Biochemist: What is the target, and where does the binder sit?

Structural biologist: It is a cupin, and an antibody Fv sits on a largely acidic patch of its strands and loops. All structures and binding outcomes here are computed, not measured.

Biochemist: The target sequence is: MSSDSDSDGDTGLDEYAAALADPGLEPGDGEVETAELVVTDDVLVKAFALGPGAELEAHDHPDSTNVFHVLEGTVTVVRGEDEEAIEAPGVVRHDRGVPHGARNETEETVIFTASLCPLPS

The starting Fv is: VH: QVQLVESGPALVKPTQTLTLTCSFSGFSLDTGGTAISWIRQPPGKALEWLALINWNDIPFYSSSLKTRLTISKDTSKSQVVLTMTNMDPVDTATYYCARDRGFFLRNQGGLDLWGRGTLVTVSS VL: QPVLTQPPSASGTPGQRVTISCSGSSSSAQLDNPSWYQQVPGTAPKLLIYGRNKRASGVPDRFSGSKSATSASLAISGLQSEDEADYYCAAKPIDMPGYLVFGGGTKLTVL

Modelled complex:
């Protein structure tokens, strides 16, 4: 079963993009909504949608690397005292055990995915 | 036709292992976003989620009970099995299995189909 | 992780509107995908509301849900005697896949 067929454009990237485009994430002001896009025995990919003014408290994953892919808008990533605004398209890696949070300081919805490997316990 | 049925009821002694079977019919556990959870409810108390197994055979467990629980499925028999070791009188409860559709996808969660529940009594 | 707090009881008279709250344990708790369940004593729970405010199949329009960042509410308008039951909220923790946390439940009495 090959994933390289042109007529089979849902073999990874296309199927993944379609799931992100219609996960039903519609956060109101200050809200966070999520969807688990991929769950295997060693990988979690989770979509996050942040409404205007929304915050995610800093947390860490002691056993997992966490990679944000910023897909829409600008997310403010918070690591301890440091902050960095990341505009789509963007990528941020959080090493194991590094606390990180996120904020949407804009007036539009921010969408990013968090990909964790290995799957957090 | 669409239903879940828990095995039991059961009477177990402290330290014994409980095995519960959830038999399901009228739907498939092979589709994305479908999972089976186990939930318990001690008499007069709140619902407590225990474990889940999804369509990909990936189990998830309550962190406080993780070391005592095992969940598995056999789709050829349309069954999900929960095993709980080292039972104690405080584990006396009604145990439910329940279906969650959309658990992982499209922000659509909810336990939309429940079994009738089965009473598990742990007596000394 | 999050503890979901509900009032232990609520009451109303037939025809009134009653709301039941559900809030996360800390000022920073986010509720994702809150859902609501009705349990008539001696029976299994029944799904009423999932997602933000979607009604499960067969649930009348007088049941509605809403949420904010750290709280969710179930509203029952046109209260009827058969609405007397226990009501539970549930939500999943944002940082723990697969988990589901239930609130402590609210006993609704119809006077």
């Amino acid at each position: 079963m090959s994933s390289d067929s042109d007529s089979d454009g849902d073999t990874g990237l296309d199927e993944y993009a379609a799931a992100l485009a219609d996960p039903g994430l519609e956060p109101g002001d200050g809200e966070v909504e999520t969807a688990e896009l991929v769950v295997t025995d060693d990988v979690l990919v989770k979509a996050f949608a942040l409404g205007p003014g929304a915050e995610l408290e800093a947390h860490d994953h002691p056993d997992s690397t966490n990679v944000f892919h910023v897909l829409e808008g600008t997310v403010t990533v918070v690591r301890g005292e440091d902050e960095e605004a990341i505009e789509a398209p963007g990528v941020v890696r959080h090493d194991r055990g590094v606390p990180h949070g996120a904020r949407n300081e804009t007036e539009e919805t921010v969408i990013f995915t968090a990909s964790l490997c290995p799957l957090p316990s | 036709q669409v239903q879940l049925v828990e095995s039991g009821p059961a009477l177990v002694k402290p330290t014994q292992t409980l095995t519960l079977t959830c038999s399901f019919s009228g739907f498939s556990l092979d589709t994305g976003g479908t999972a089976i959870s186990w939930i318990r409810q001690p008499p007069g108390k709140a619902l407590e989620w225990l474990a889940l197994i999804n369509w990909n055979d990936i189990p998830f467990y309550s962190s406080s009970l993780k070391t005592r629980l095992t969940i598995s499925k056999d789709t050829s028999k349309s069954q999900v099995v929960l095993t709980m070791t080292n039972m104690d009188p405080v584990d006396t409860a009604t145990y439910y299995c329940a279906r969650d559709r959309g658990f992982f996808l499209r922000n659509q969660g909810g336990l939309d189909l429940w079994g009738r529940g089965t009473l598990v009594t742990v007596s000394s | 992780q999050p503890v979901l707090t509900q009032p232990p009881s609520a009451s109303g008279t037939p025809g009134q509107r009653v709301t039941i709250s559900c809030s996360g344990s800390s000022s920073s708790a986010q509720l994702d995908n809150p859902s609501w369940y009705q349990q008539v004593p001696g029976t299994a729970p029944k799904l009423l509301i999932y997602g933000r405010n979607k009604r499960a199949s067969g649930v009348p329009d007088r049941f509605s849900g809403s949420k904010s960042a750290t709280s969710a509410s179930l509203a029952i308008s046109g209260l009827q005697s058969e609405d007397e039951a226990d009501y539970y909220c549930a939500a999943k923790p944002i940082d723990m896949p697969g988990y589901l946390v239930f609130g402590g439940g609210t006993k609704l009495t119809v006077l």

Numbering runs sequentially along each chain. HC and LC mark the binder's heavy and light chains; unmarked residues are the target's. What about serine in place of HC Ile58 and glutamine in place of HC Arg106?

Structural biologist: The isoleucine rests against Val39, Thr40 and Asp41; the arginine grazes Ala35. Predicted binding is greatly reduced. No reliable pose emerges, perhaps partly because serine offers little nonpolar surface.

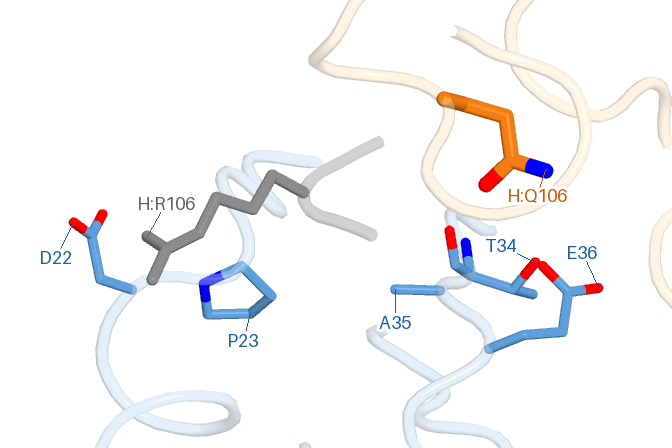
Glutamine (orange) in place of HC Arg106 (gray), overlaid on the earlier pose, with target Asp22, Thr34 and Ala35 (blue). The close-ups each come from a single predicted structure, whose polar contacts are dashed; a bond that most other predictions lack is treated as absent in the text.

Biochemist: And threonine in place of HC Ile58, asparagine in place of HC Phe104, phenylalanine in place of LC Leu31 and serine in place of LC Pro93?

Structural biologist: The isoleucine covers Val39 through Asp41, the phenylalanine meets Glu36, and the leucine and proline brush Val32 and Lys46, respectively. This candidate badly underperforms in silico. It has no dependable placement, leaving the cause unclear.

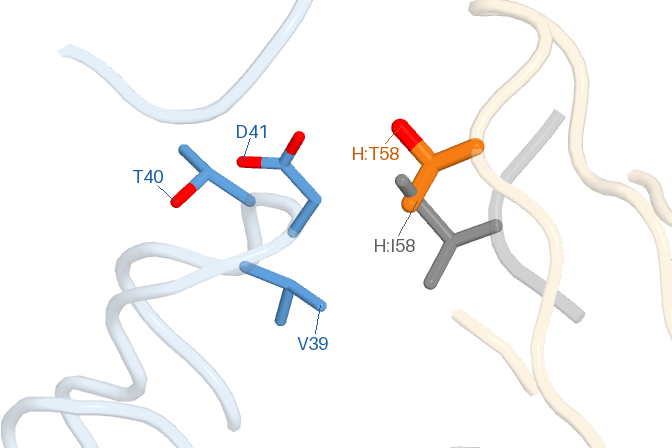
Threonine in place of HC Ile58, with target Val39, Thr40 and Asp41.

Biochemist: Arginine in place of HC Gly32 and threonine in place of LC Asp95?

Structural biologist: The glycine has no lasting contact; the aspartate skims Lys46 and His59. Predicted binding is improved, making this the working design. Arginine reaches Glu15 and hydrogen-bonds to Leu37's backbone, while threonine settles against His59. Both edits make the binder more positive, which plausibly suits this acidic surface.

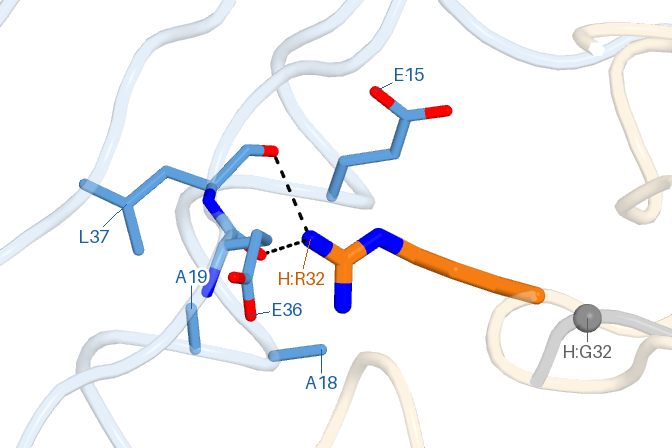
Arginine in place of HC Gly32, with target Glu15 and Leu37.

Biochemist: Glutamate in place of LC Gln30 and valine in place of LC Asp32?

Structural biologist: The glutamine hydrogen-bonds to Glu55's backbone, the aspartate to Thr34's backbone and side chain. Predicted binding is far weaker, without a trustworthy pose. Valine's side chain cannot hydrogen-bond, and glutamate may be repelled by nearby acids.

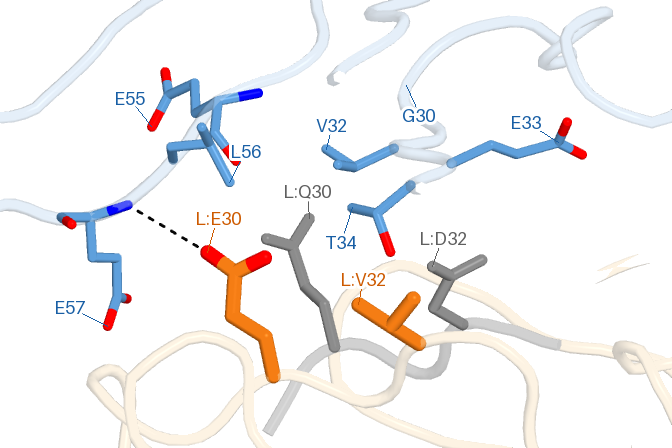
Glutamate in place of LC Gln30 and valine in place of LC Asp32, with target Thr34 and Glu55.

Biochemist: What of tyrosine in place of HC Arg106, histidine in place of HC Asn107, asparagine in place of LC Ser27 and methionine in place of LC Pro97?

Structural biologist: The arginine now hydrogen-bonds to Gly24's backbone and salt-bridges Glu33. The asparagine touches Asp22, the serine grazes Glu57, and the proline meets Pro120. These edits are expected to hurt. Tyrosine lies against Ala19 and Gly24, histidine disengages, and methionine meets Glu36 and Leu44. Losing the salt bridge and HC Phe60's packing may explain it.

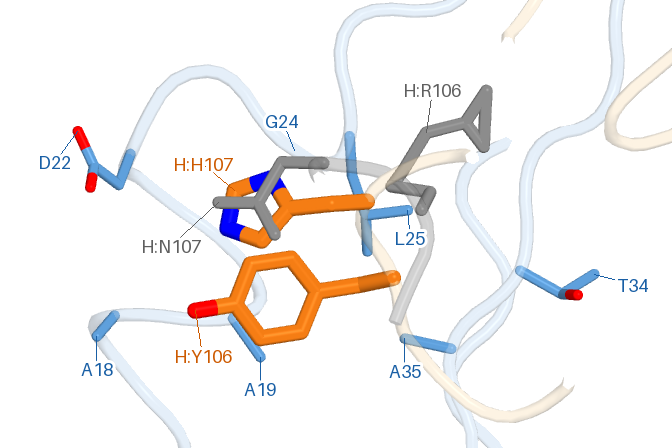
Tyrosine in place of HC Arg106 and histidine in place of HC Asn107, with target Ala19, Asp22 and Gly24.

Biochemist: Aspartate in place of HC Asn107 and asparagine in place of LC Pro97?

Structural biologist: The originals touch Asp22 and Pro120, respectively. Predicted binding is essentially unchanged, so the working design stays. The new asparagine keeps Pro120, while aspartate lets go of Asp22, suggesting that contact matters little.

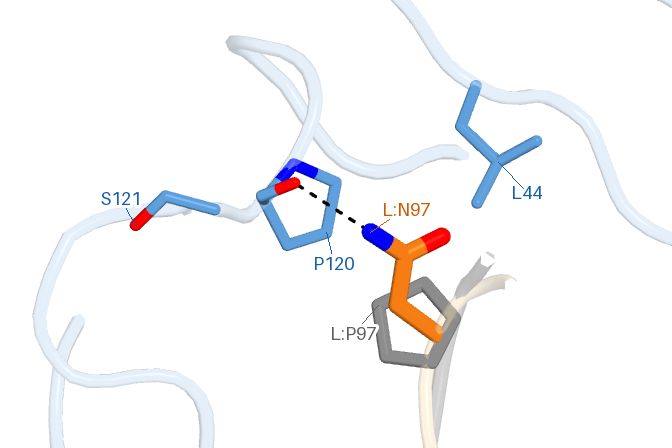
Asparagine in place of LC Pro97, with target Leu44 and Pro120.

Biochemist: Leucine in place of HC Phe104, asparagine in place of both LC Ser28 and LC Asp32, and lysine in place of LC Arg52?

Structural biologist: The phenylalanine contacts Glu36 and Val39, the serine Glu57, and the aspartate Thr34; the arginine salt-bridges Glu31 and Glu33. The candidate is predicted to bind more weakly. LC Asn32 and LC Lys52 preserve those bonds, but the other two lose steady contact. Salt bridges from HC Arg106 to Glu33 and LC Lys92 to Glu36 also vanish, possibly contributing.

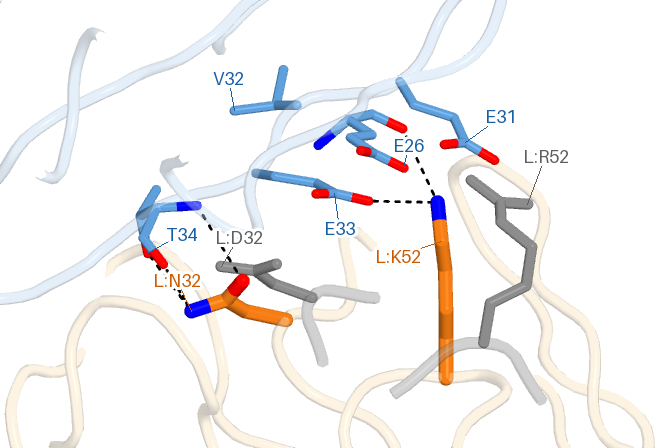
Lysine in place of LC Arg52 and asparagine in place of LC Asp32, with target Glu31, Glu33 and Thr34.

Biochemist: Tyrosine in place of LC Asp32 and proline in place of LC Arg52?

Structural biologist: The aspartate holds Thr34, the arginine Glu31 and Glu33. Predicted binding drops sharply, with no convincing pose. Tyrosine may crowd Thr34, and proline removes a positive charge.

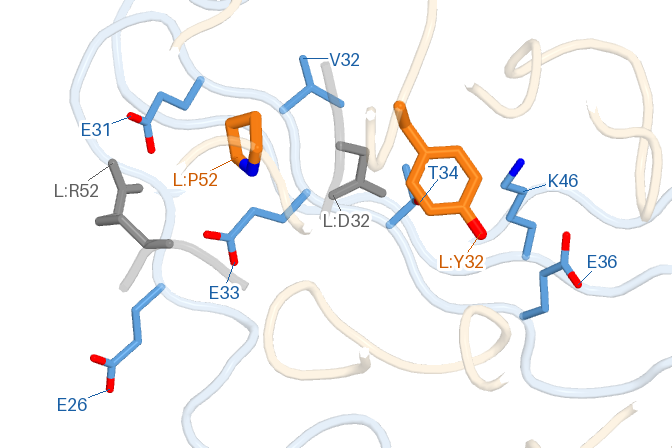
Tyrosine in place of LC Asp32 and proline in place of LC Arg52, with target Glu31, Glu33 and Thr34.

Biochemist: Methionine in place of HC Phe60 and arginine in place of LC Asp32?

Structural biologist: The ring lies against Val39 and Leu119; the aspartate bonds to Thr34. This pair is expected to hurt severely. The placement becomes uncertain; arginine is probably too long to reproduce aspartate's bonds.

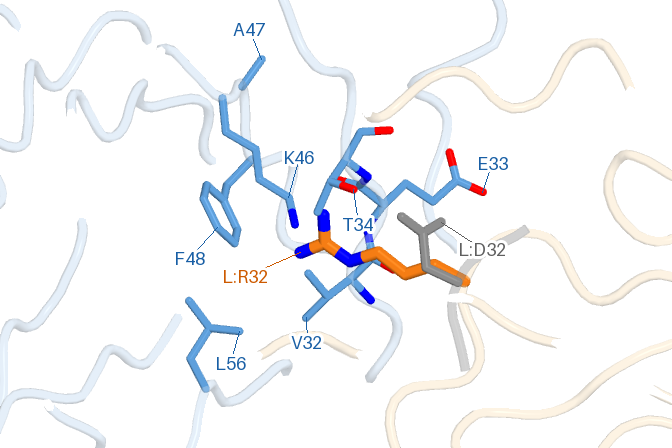
Arginine in place of LC Asp32, overlaid on the earlier pose, with target Thr34, Lys46 and Phe48.

Biochemist: Isoleucine in place of LC Leu31 and histidine in place of LC Arg52?

Structural biologist: The leucine brushes Val32; the arginine pairs with Glu31 and Glu33. Predicted binding is about the same, and neither edit is kept. Isoleucine still brushes Val32, while histidine disengages. LC Lys67 picks up Glu33, perhaps compensating.

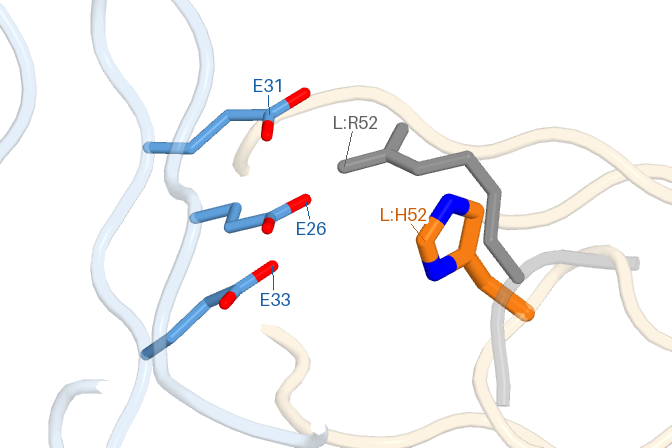
Histidine in place of LC Arg52, with target Glu26, Glu31 and Glu33.

Biochemist: How about leucine in place of HC Phe104, tyrosine in place of HC Arg106, and asparagine in place of both LC Ser27 and LC Asp32?

Structural biologist: The phenylalanine meets Glu36 and Val39, the arginine Gly24 and Glu33, the serine faintly Glu57, and the aspartate Thr34. The candidate underperforms in silico. The pose shifts, tyrosine meets Glu15 and Ala18, and LC Asn32 misses Thr34's backbone. Lost salt bridges to Glu33 and Glu36 may contribute.

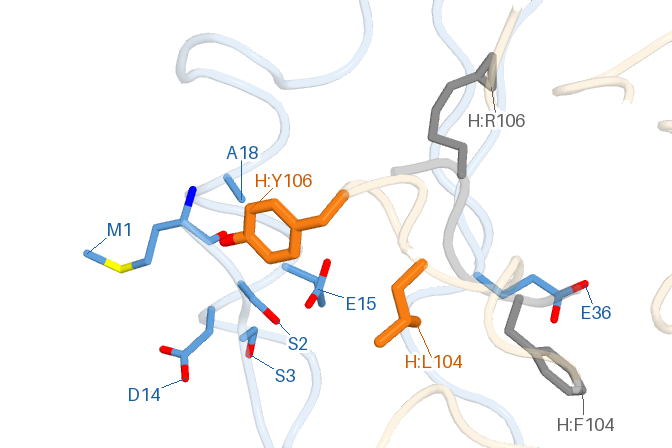
Tyrosine in place of HC Arg106 and leucine in place of HC Phe104, with the old binder overlaid on the new pose beside target Glu15, Ala18 and Glu36.

Biochemist: Tyrosine in place of LC Asp32 and leucine in place of LC Thr95?

Structural biologist: The aspartate bonds to Thr34; the threonine touches His59. Predicted binding is much weaker. No credible pose appears, again suggesting that bulk fits poorly beside Thr34.

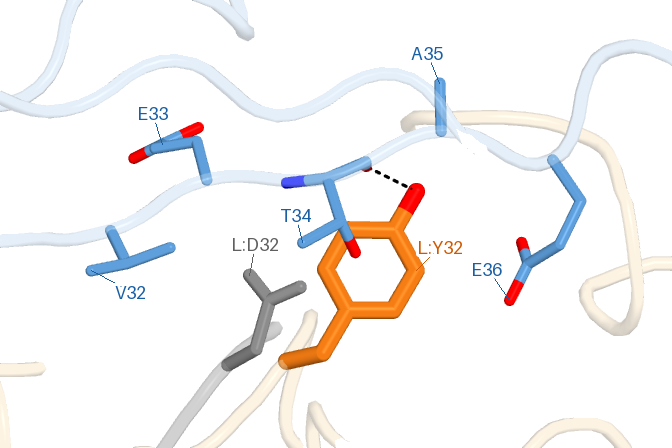
Tyrosine in place of LC Asp32, with target Glu33 and Thr34.

Biochemist: Leucine in place of HC Phe104, threonine in place of HC Leu105, asparagine in place of LC Ser28 and lysine in place of LC Arg52?

Structural biologist: HC Leu105 has no stable partner. The phenylalanine contacts Glu36 and Val39, the serine Glu57, and the arginine Glu31 and Glu33. This candidate is predicted to bind more tightly and becomes the working design. Leucine meets Leu37, threonine hydrogen-bonds to Asp22's backbone, and lysine keeps the salt bridges while bonding to Glu26's backbone. An earlier, underperforming candidate shared three of these edits, so adding threonine, retaining LC Asp32, or both probably make the difference.

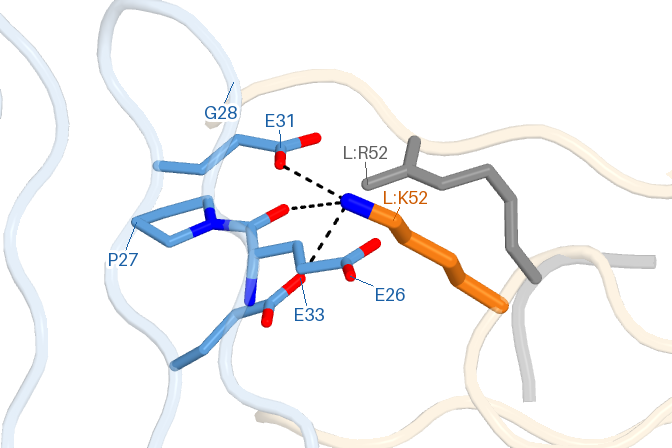
Lysine in place of LC Arg52, with target Glu26, Glu31 and Glu33.

Biochemist: Phenylalanine in place of LC Asn33 and valine in place of LC Pro97?

Structural biologist: The asparagine lacks a steady contact; the proline now touches Leu44 and Pro120. Predicted binding is stronger, and both edits join the working design. Phenylalanine covers Leu25 and Glu33, and valine meets Glu36 and Leu44. HC Leu104 and HC Thr105 gain hydrogen bonds to the backbones of Glu36 and Thr34, respectively. The added packing may seat the loops better.

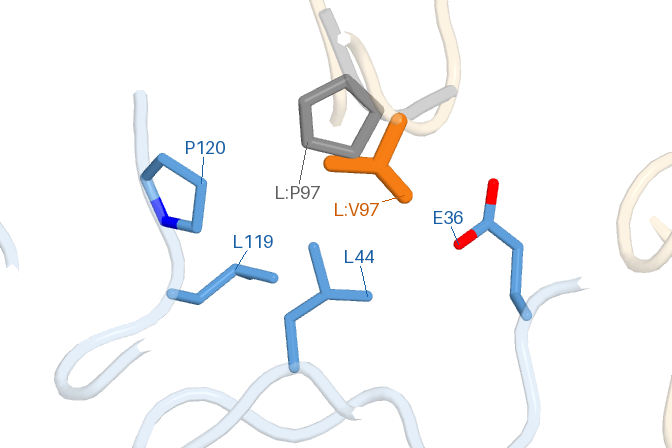
Valine in place of LC Pro97, with target Glu36, Leu44 and Pro120.

Biochemist: Tyrosine in place of each of HC Leu104, LC Phe33 and LC Val97, and lysine in place of LC Thr95?

Structural biologist: The leucine holds Glu36, the phenylalanine Leu25 and Glu33, the valine Glu36 and Leu44, and the threonine His59. Predicted binding is greatly reduced, so the working design stands. Every new residue makes contact, with LC Tyr33 hydrogen-bonding to Glu31 and Glu33. Some contacts with Pro23, Leu25 and Leu119 disappear, but that hardly explains so large a drop.

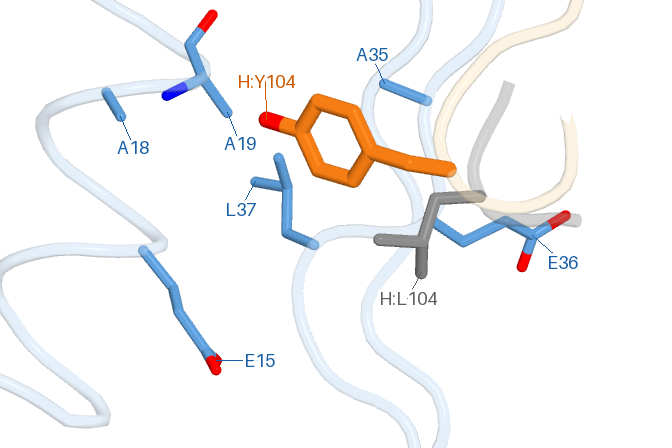
Tyrosine in place of HC Leu104, with target Ala35, Glu36 and Leu37.

Biochemist: Which design is best overall?

Structural biologist: The one that introduces LC Phe33 and LC Val97. It far outperforms the start in silico, with a confidently modelled interface. Its sequence is: VH: QVQLVESGPALVKPTQTLTLTCSFSGFSLDTRGTAISWIRQPPGKALEWLALINWNDIPFYSSSLKTRLTISKDTSKSQVVLTMTNMDPVDTATYYCARDRGFLTRNQGGLDLWGRGTLVTVSS VL: QPVLTQPPSASGTPGQRVTISCSGSSSNAQLDFPSWYQQVPGTAPKLLIYGKNKRASGVPDRFSGSKSATSASLAISGLQSEDEADYYCAAKPITMVGYLVFGGGTKLTVL

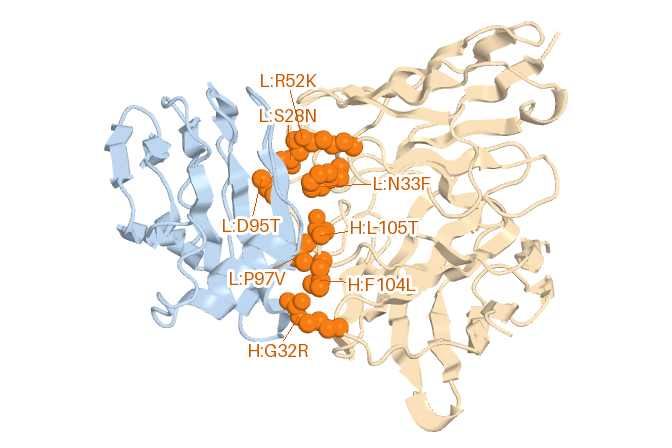
The final complex, target pale blue and binder pale orange, with side chains differing from the start as orange spheres.

Biochemist: What does this target want from a binder?

Structural biologist: The edits come in groups, so individual roles are inferred. The predictions favor a short hydrogen-bonding side chain, LC Asp32, at Thr34, and positive charges facing Glu31, Glu33 and Glu36: LC Lys52, LC Lys67 and LC Lys92, though the first seems replaceable. They favor nonpolar packing from HC Ile58 and HC Phe60 around Val39 and Leu119, LC Phe33 on Leu25, LC Ile94 on Val32 and Leu56, and LC Val97 on Leu44. HC Arg32, HC Thr105 and the main chain of HC Leu104 add hydrogen bonds to the target's backbone. They disfavor combinations that put bulky or nonpolar residues in place of LC Asp32, small polar ones in place of HC Ile58, or uncharged ones in place of HC Arg106.